Biochemist: The target's only histidine sits on a strand in the site this nanobody covers. The target is a DUF3592 domain-containing protein from a Betaproteobacteria bacterium.

Target sequence: MKRLIPLMLLPWIGYAISGEITKQYWFDGEVERMGNETRFSTLMVTYQQTIDPNKRVNCTVFNKNGKTIAGASKRSSAYIAHLSFKLKDKYRYQQVEVACE

Starting nanobody: QVQLVQSGGGLVQAGGSLRLSCAASVRNVKIIALGWYRQAPGKQRELVADIFSDGDISYADSGKGRFTISRDNAKNTVYLQMNRLKPEDTAVYYCHALWFTDDVEFAWGQGTQVTVSS

Predicted structure:
């Protein structure tokens, strides 16, 4: 379970934060290992923003090398968006980064 | 799919207690998380507490130590016990359910007013 929220880098005052990831976790769906079958897990993200109750939120997942490995888009309800990403299970054991806007 | 019916709430004096209930009617899906959000006048809806199907529980700082979330799996019902209520807890409380099909889905309950008088 990821327990870090994005830190603001604050050499200077005045950055506005329009939203934040409030939850990021893995949901393991029903995937059995069968011979050469690739196993997948679902990364779940909850994003809360301050712009518009129904703002469309776009999130991108990056691997540890900064390469894009997934993207999703969801419309908020009451400023809250829930997104999911189907990822190869190996990413469960690596640090991935999620960025939303 | 998933329908949420809330009960409880009402008017209480500061220091009092209330218990909110939310019954989930579930069809052909497994609920990942049940929880409670609240929205005070002029404020954004915010998480109060949630409980995941694996038993993981989270609380917002505003209610930590005073609020207890629990779930009756046999009834698909989630509860929020709110103790030592403060006027700042006055809000509409919404049940929230999260589940998965091909993608993540959610639902809100109808909302229940909690009013804490000083």
């Amino acid at each position: 379970m990821k327990r870090l929220i994005p830190l603001m880098l604050l050499p200077w005052i005045g950055y506005a934060i329009s939203g934040e990831i409030t939850k990021q976790y893995w949901f393991d769906g029903e995937v059995e290992r069968m011979g050469n079958e690739t196993r997948f897990s679902t990364l779940m993200v909850t994003y809360q923003q301050t712009i518009d109750p129904n703002k469309r939120v776009n999130c991108t997942v990056f691997n540890k090398n900064g390469k894009t490995i997934a993207g999703a888009s969801k419309r908020s309800s009451a400023y809250i968006a829930h997104l999911s990403f189907k990822l190869k299970d190996k990413y469960r054991y690596q640090q991935v980064e999620v960025a939303c806007e | 799919q998933v329908q949420l019916v809330q009960s409880g709430g009402g008017l209480v004096q500061a220091g009092g207690s209330l218990r909110l209930s939310c019954a989930a009617s579930v069809r052909n899906v497994k609920i990942i998380a049940l929880g409670w959000y609240r929205q005070a006048p002029g404020k954004q809806r915010e998480l109060v507490a949630d409980i995941f199907s694996d038993g993981d529980i989270s609380y917002a700082d505003s209610g930590k130590g005073r609020f207890t979330i629990s779930r009756d799996n046999a009834k698909n019902t989630v509860y929020l016990q709110m103790n030592r209520l403060k006027p700042e807890d006055t809000a509409v409380y919404y049940c929230h359910a999260l589940w998965f099909t091909d993608d993540v889905e959610f639902a809100w309950g109808q909302g229940t007013q909690v009013t804490v008088s000083s």

Structural biologist: That histidine is H82, numbering sequentially along each chain rather than by an antibody scheme. Every structure and binding outcome here is computed, not measured.

Biochemist: What does the first trial, L98D in the nanobody's CDR3, do?

Structural biologist: It ranks far worse. L98 rests against the target's H82, and with aspartate no reliable binding arrangement emerges. Burying a charge there is probably costly.

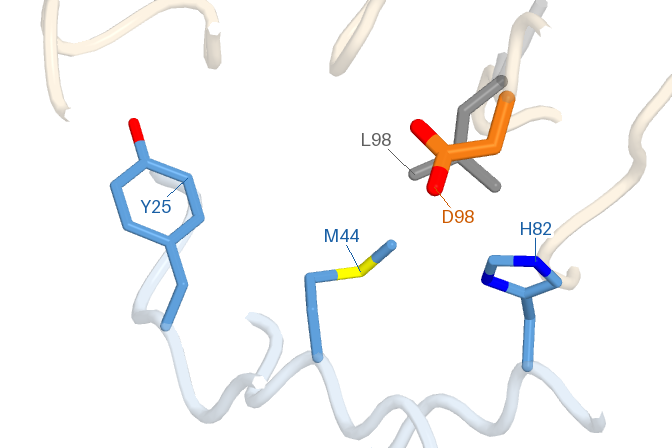
L98D near target Y25, M44 and H82, with the old side chain gray, the new one orange and target residues blue. Dashes in these pictures mark polar contacts in a single prediction; a bond that most other predictions lack is treated as absent in the text.

Biochemist: And V104Y, also in CDR3?

Structural biologist: A large predicted loss. V104 nestles among target M44, H82, L83 and S84, while its backbone hydrogen-bonds to K74. The tyrosine variant cannot be placed confidently, perhaps because the ring is too bulky.

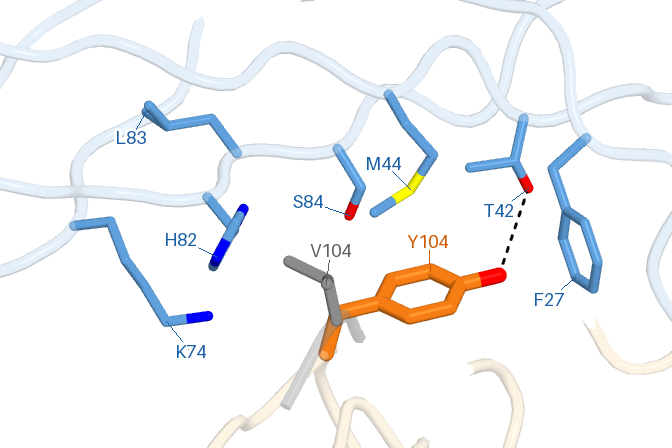
V104Y with target F27, T42, M44, K74, H82, L83 and S84.

Biochemist: What about D56E in CDR2?

Structural biologist: The ranking holds level. Neither acid makes lasting contact with the target, so we keep the starting design.

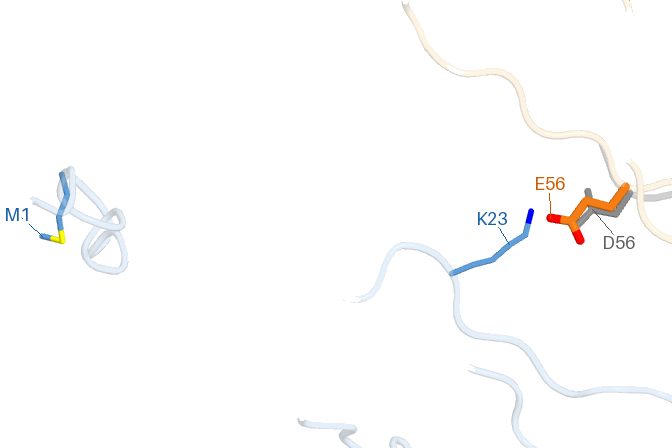
D56E with target M1 and K23.

Biochemist: How does F106S in CDR3 fare?

Structural biologist: The modelled interaction gets stronger, making this the best design so far. Phenylalanine lies against target S77 and H82, whereas serine only grazes H82. Less contact doesn't explain a gain, though the ring might have crowded its neighbours.

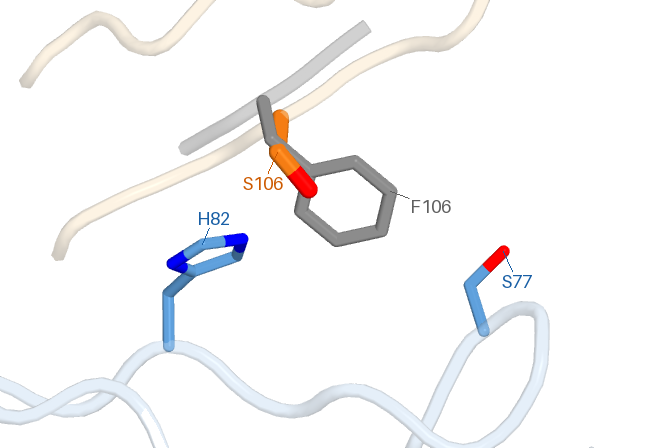
F106S with target S77 and H82.

Biochemist: With S106 in place, what does E105D do next door?

Structural biologist: The prediction hardly moves, and the mutation is left out. Neither residue engages the target steadily. The hydrogen bond from nanobody S58 to target K23 disappears without evident cost.

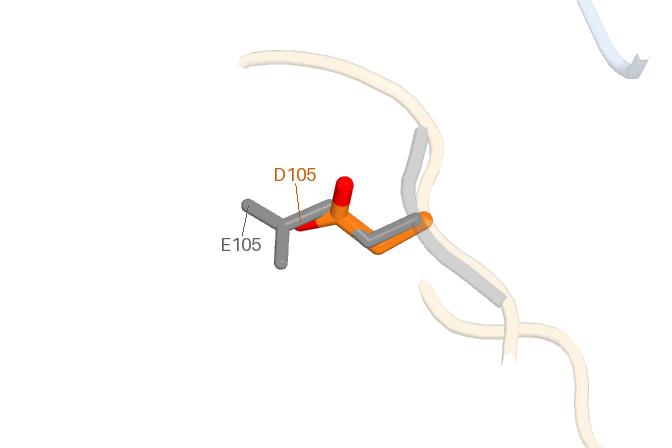
E105D, with no target residue near enough to draw.

Biochemist: And D103L in CDR3?

Structural biologist: The modelled interface deteriorates sharply. D103 forms a salt bridge with target K74 and a hydrogen bond with S84; leucine can make neither and just brushes S84. Nanobody V104 also loses touch with H82 and L83. In CDR2, D56 replaces D50 as the partner of target K23, and D54 picks up Y25.

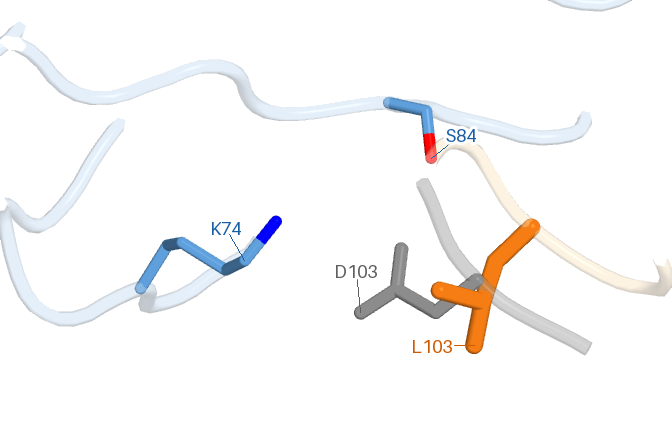
D103L with target K74 and S84.

Biochemist: What happens with L98S?

Structural biologist: It ranks far worse than the best design so far. Leucine's contact with target H82 gives way to an uncertain binding arrangement. Serine is uncharged, so the problem it shares with aspartate is probably the missing hydrophobic bulk.

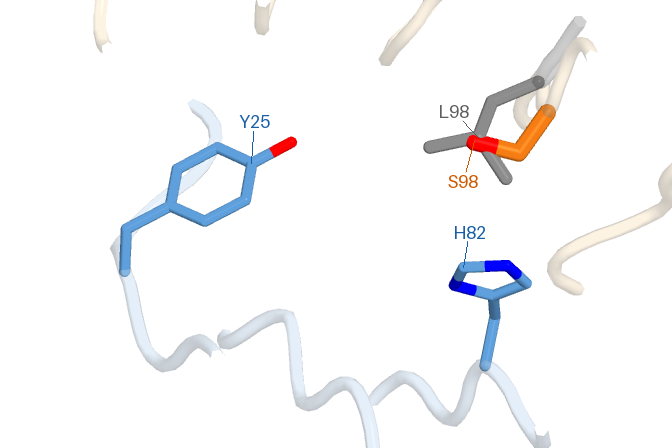
L98S with target Y25 and H82.

Biochemist: How about F100N, further along CDR3?

Structural biologist: It is predicted to diminish binding greatly. In this design F100 covers target E30, T42 and S84, while asparagine only skims F27 and T42. New links from nanobody D54 to Y25 and D56 to K23 apparently cannot replace the ring's broad surface.

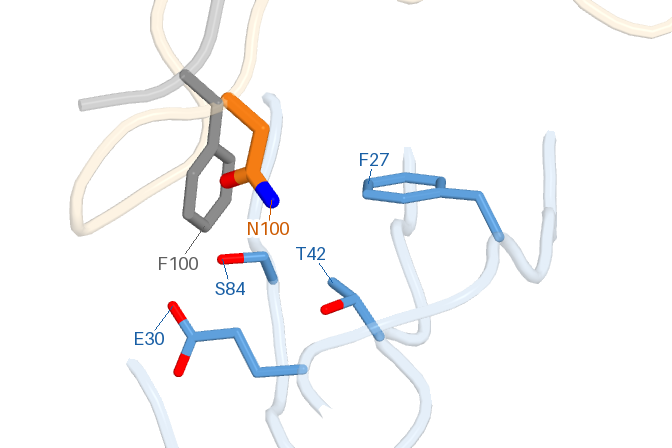
F100N with target F27, E30, T42 and S84.

Biochemist: What does D103Y give?

Structural biologist: A much weaker modelled interaction. Tyrosine loses the salt bridge to target K74 and scarcely reaches S84. Nanobody V104 again lets go of H82 and L83, although F52 gains M44. Together with leucine, this suggests the small, charged aspartate both grips the target and seats the loop.

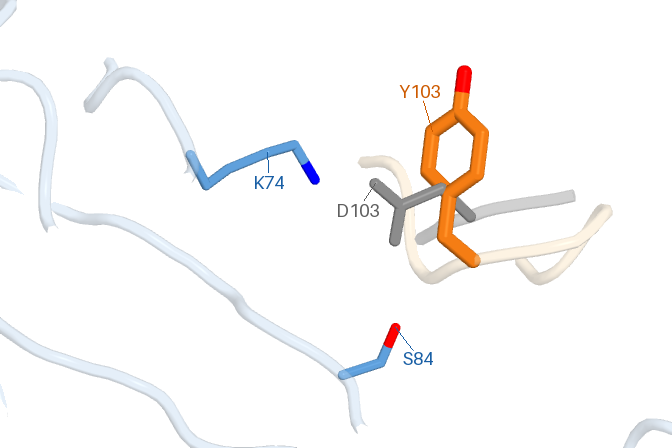
D103Y with target K74 and S84.

Biochemist: And D56Y in CDR2?

Structural biologist: A predicted gain, carried forward alongside S106. Where aspartate had no steady partner, tyrosine lies against target Y25. Nanobody D54 now also contacts and hydrogen-bonds to Y25, and framework Q44 hydrogen-bonds to target Q48. Since glutamate changed little, the aromatic surface probably matters more than extra length.

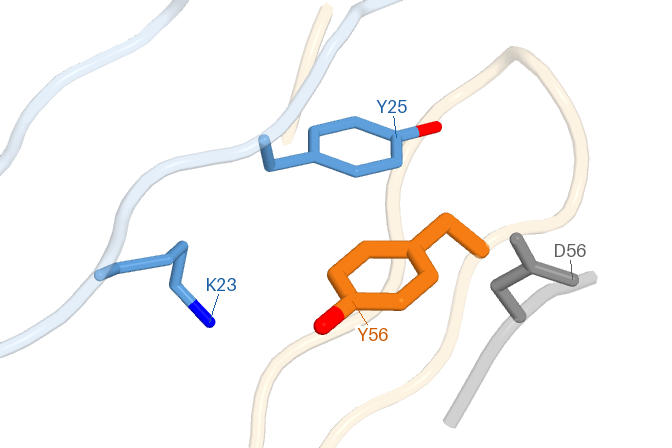
D56Y with target K23 and Y25.

Biochemist: What comes of D50E, also in CDR2?

Structural biologist: It ranks worse. Both acids form a salt bridge with target K23, but nanobody D54 stops resting against Y25. The longer side chain may shift the loop, though the contacts leave the cause uncertain.

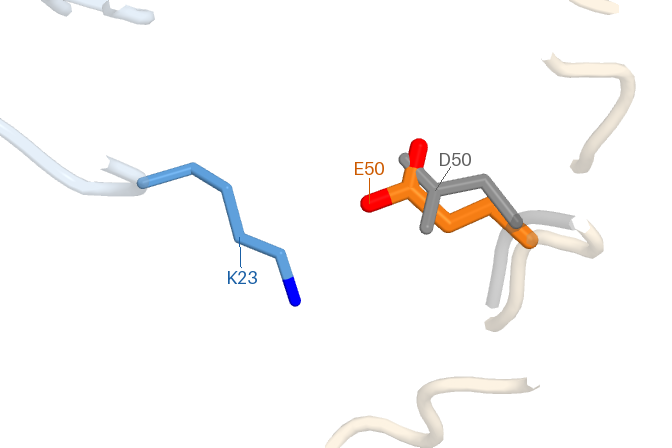
D50E with target K23.

Biochemist: What about H96Y at the base of CDR3?

Structural biologist: The modelled interface improves, and this becomes the best design so far. Histidine both touches and hydrogen-bonds to target H82; tyrosine keeps only the packing. Framework R45 gains target I80, while nanobody Q44 loses hydrogen bonds to Q48 and the Q49 backbone, and D54 loses its packing against Y25. The larger ring may fit better, but this mixed exchange doesn't establish why.

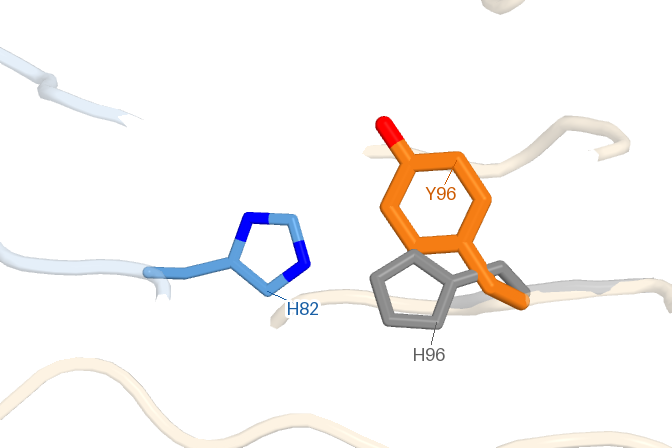
H96Y with target H82.

Biochemist: With Y96 included, how does D50Q do?

Structural biologist: The modelled interaction gets weaker. Neutral glutamine gives up the salt bridge and hardly meets target K23, and nanobody F52 loses its contact with that lysine too. Taken with glutamate, this suggests both charge and short reach count.

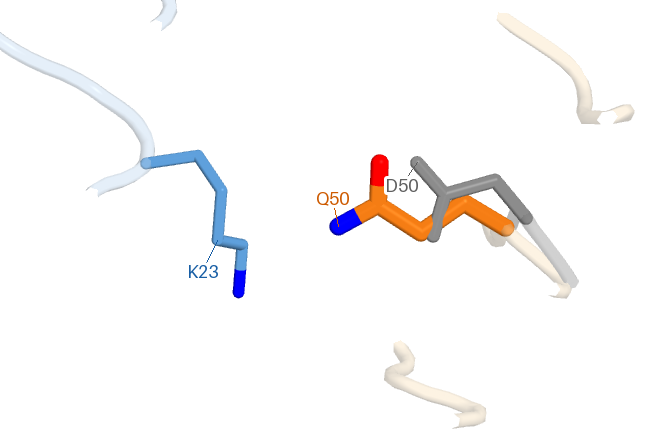
D50Q with target K23.

Biochemist: And V104A?

Structural biologist: It is predicted to diminish binding. Alanine keeps the backbone hydrogen bond to target K74 but loses valine's packing against M44, L83 and S84, despite nanobody Q44 regaining the Q49 backbone. Alanine seems to underfill a space that tyrosine overfills.

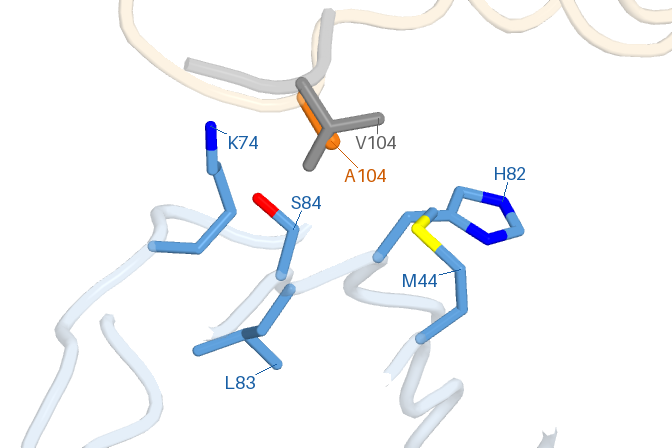
V104A with target M44, K74, H82, L83 and S84.

Biochemist: What does F100N do now that Y56 and Y96 are present?

Structural biologist: It ranks about the same, so F100 stays. The ring contacts target F27, E30, M44 and S84, and asparagine merely grazes S84. This time, however, nanobody T101 settles against F27 and hydrogen-bonds to E30 and, through its backbone, to S84. That plausibly compensates, so the ring's value appears to depend on its surroundings.

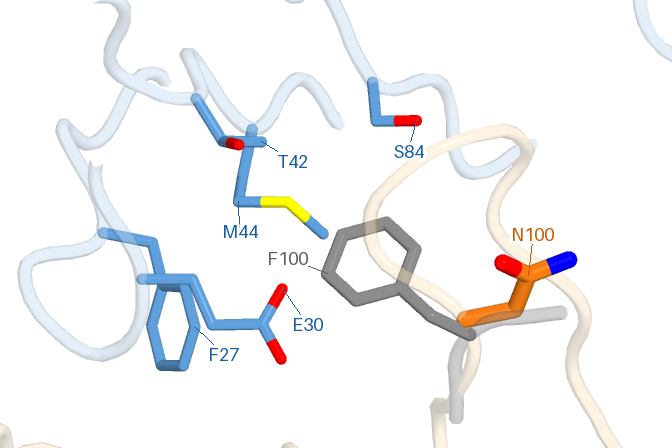
F100N with target F27, E30, T42, M44 and S84.

Biochemist: How does I32V in CDR1 fare?

Structural biologist: Predicted binding is essentially unchanged, and I32 is retained. Both side chains lean on target F27, so isoleucine's extra carbon seems dispensable.

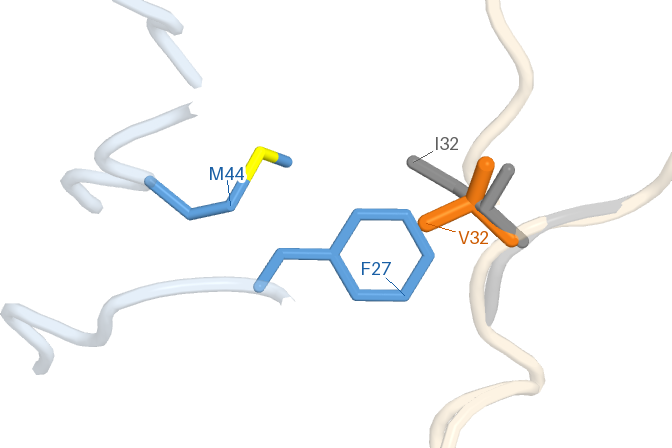
I32V with target F27 and M44.

Biochemist: Which design comes out best overall?

Structural biologist: The one with D56Y+H96Y+F106S. It ranks far better than the start, with a confidently predicted interface.

Final nanobody: QVQLVQSGGGLVQAGGSLRLSCAASVRNVKIIALGWYRQAPGKQRELVADIFSDGYISYADSGKGRFTISRDNAKNTVYLQMNRLKPEDTAVYYCYALWFTDDVESAWGQGTQVTVSS

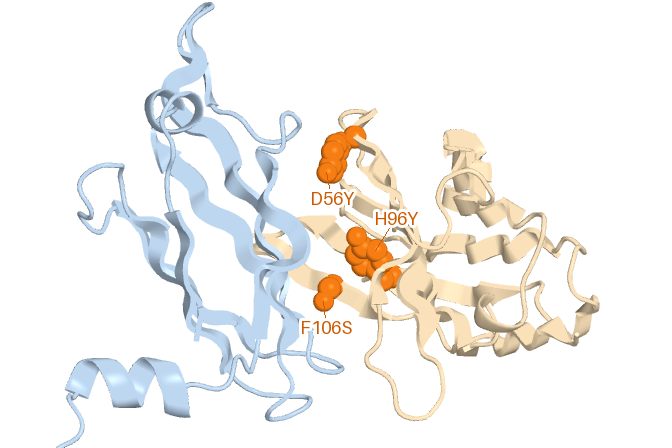
The whole final complex, with the target pale blue, the nanobody pale orange and side chains that differ from the start as orange spheres.

Biochemist: So what does this target want from a binder?

Structural biologist: The predictions favor short acids facing its two lysines: nanobody D103 for K74, and D50 for K23. They favor Y96 and hydrophobic L98 against target H82, and a medium-sized V104 against M44, L83 and S84. Aromatic Y56 suits target Y25, while F27 accepts isoleucine or valine at nanobody position 32. Serine is preferred to phenylalanine at 106, and phenylalanine is the safer choice at 100. Framework Y37, R45 and W108 cover target I80, though no trial tests them.

The changes to avoid, by these predictions, are small polar residues at nanobody position 98, bulky uncharged ones at 103, a longer side chain at 50 whether charged or not, and anything much larger or smaller than valine at 104.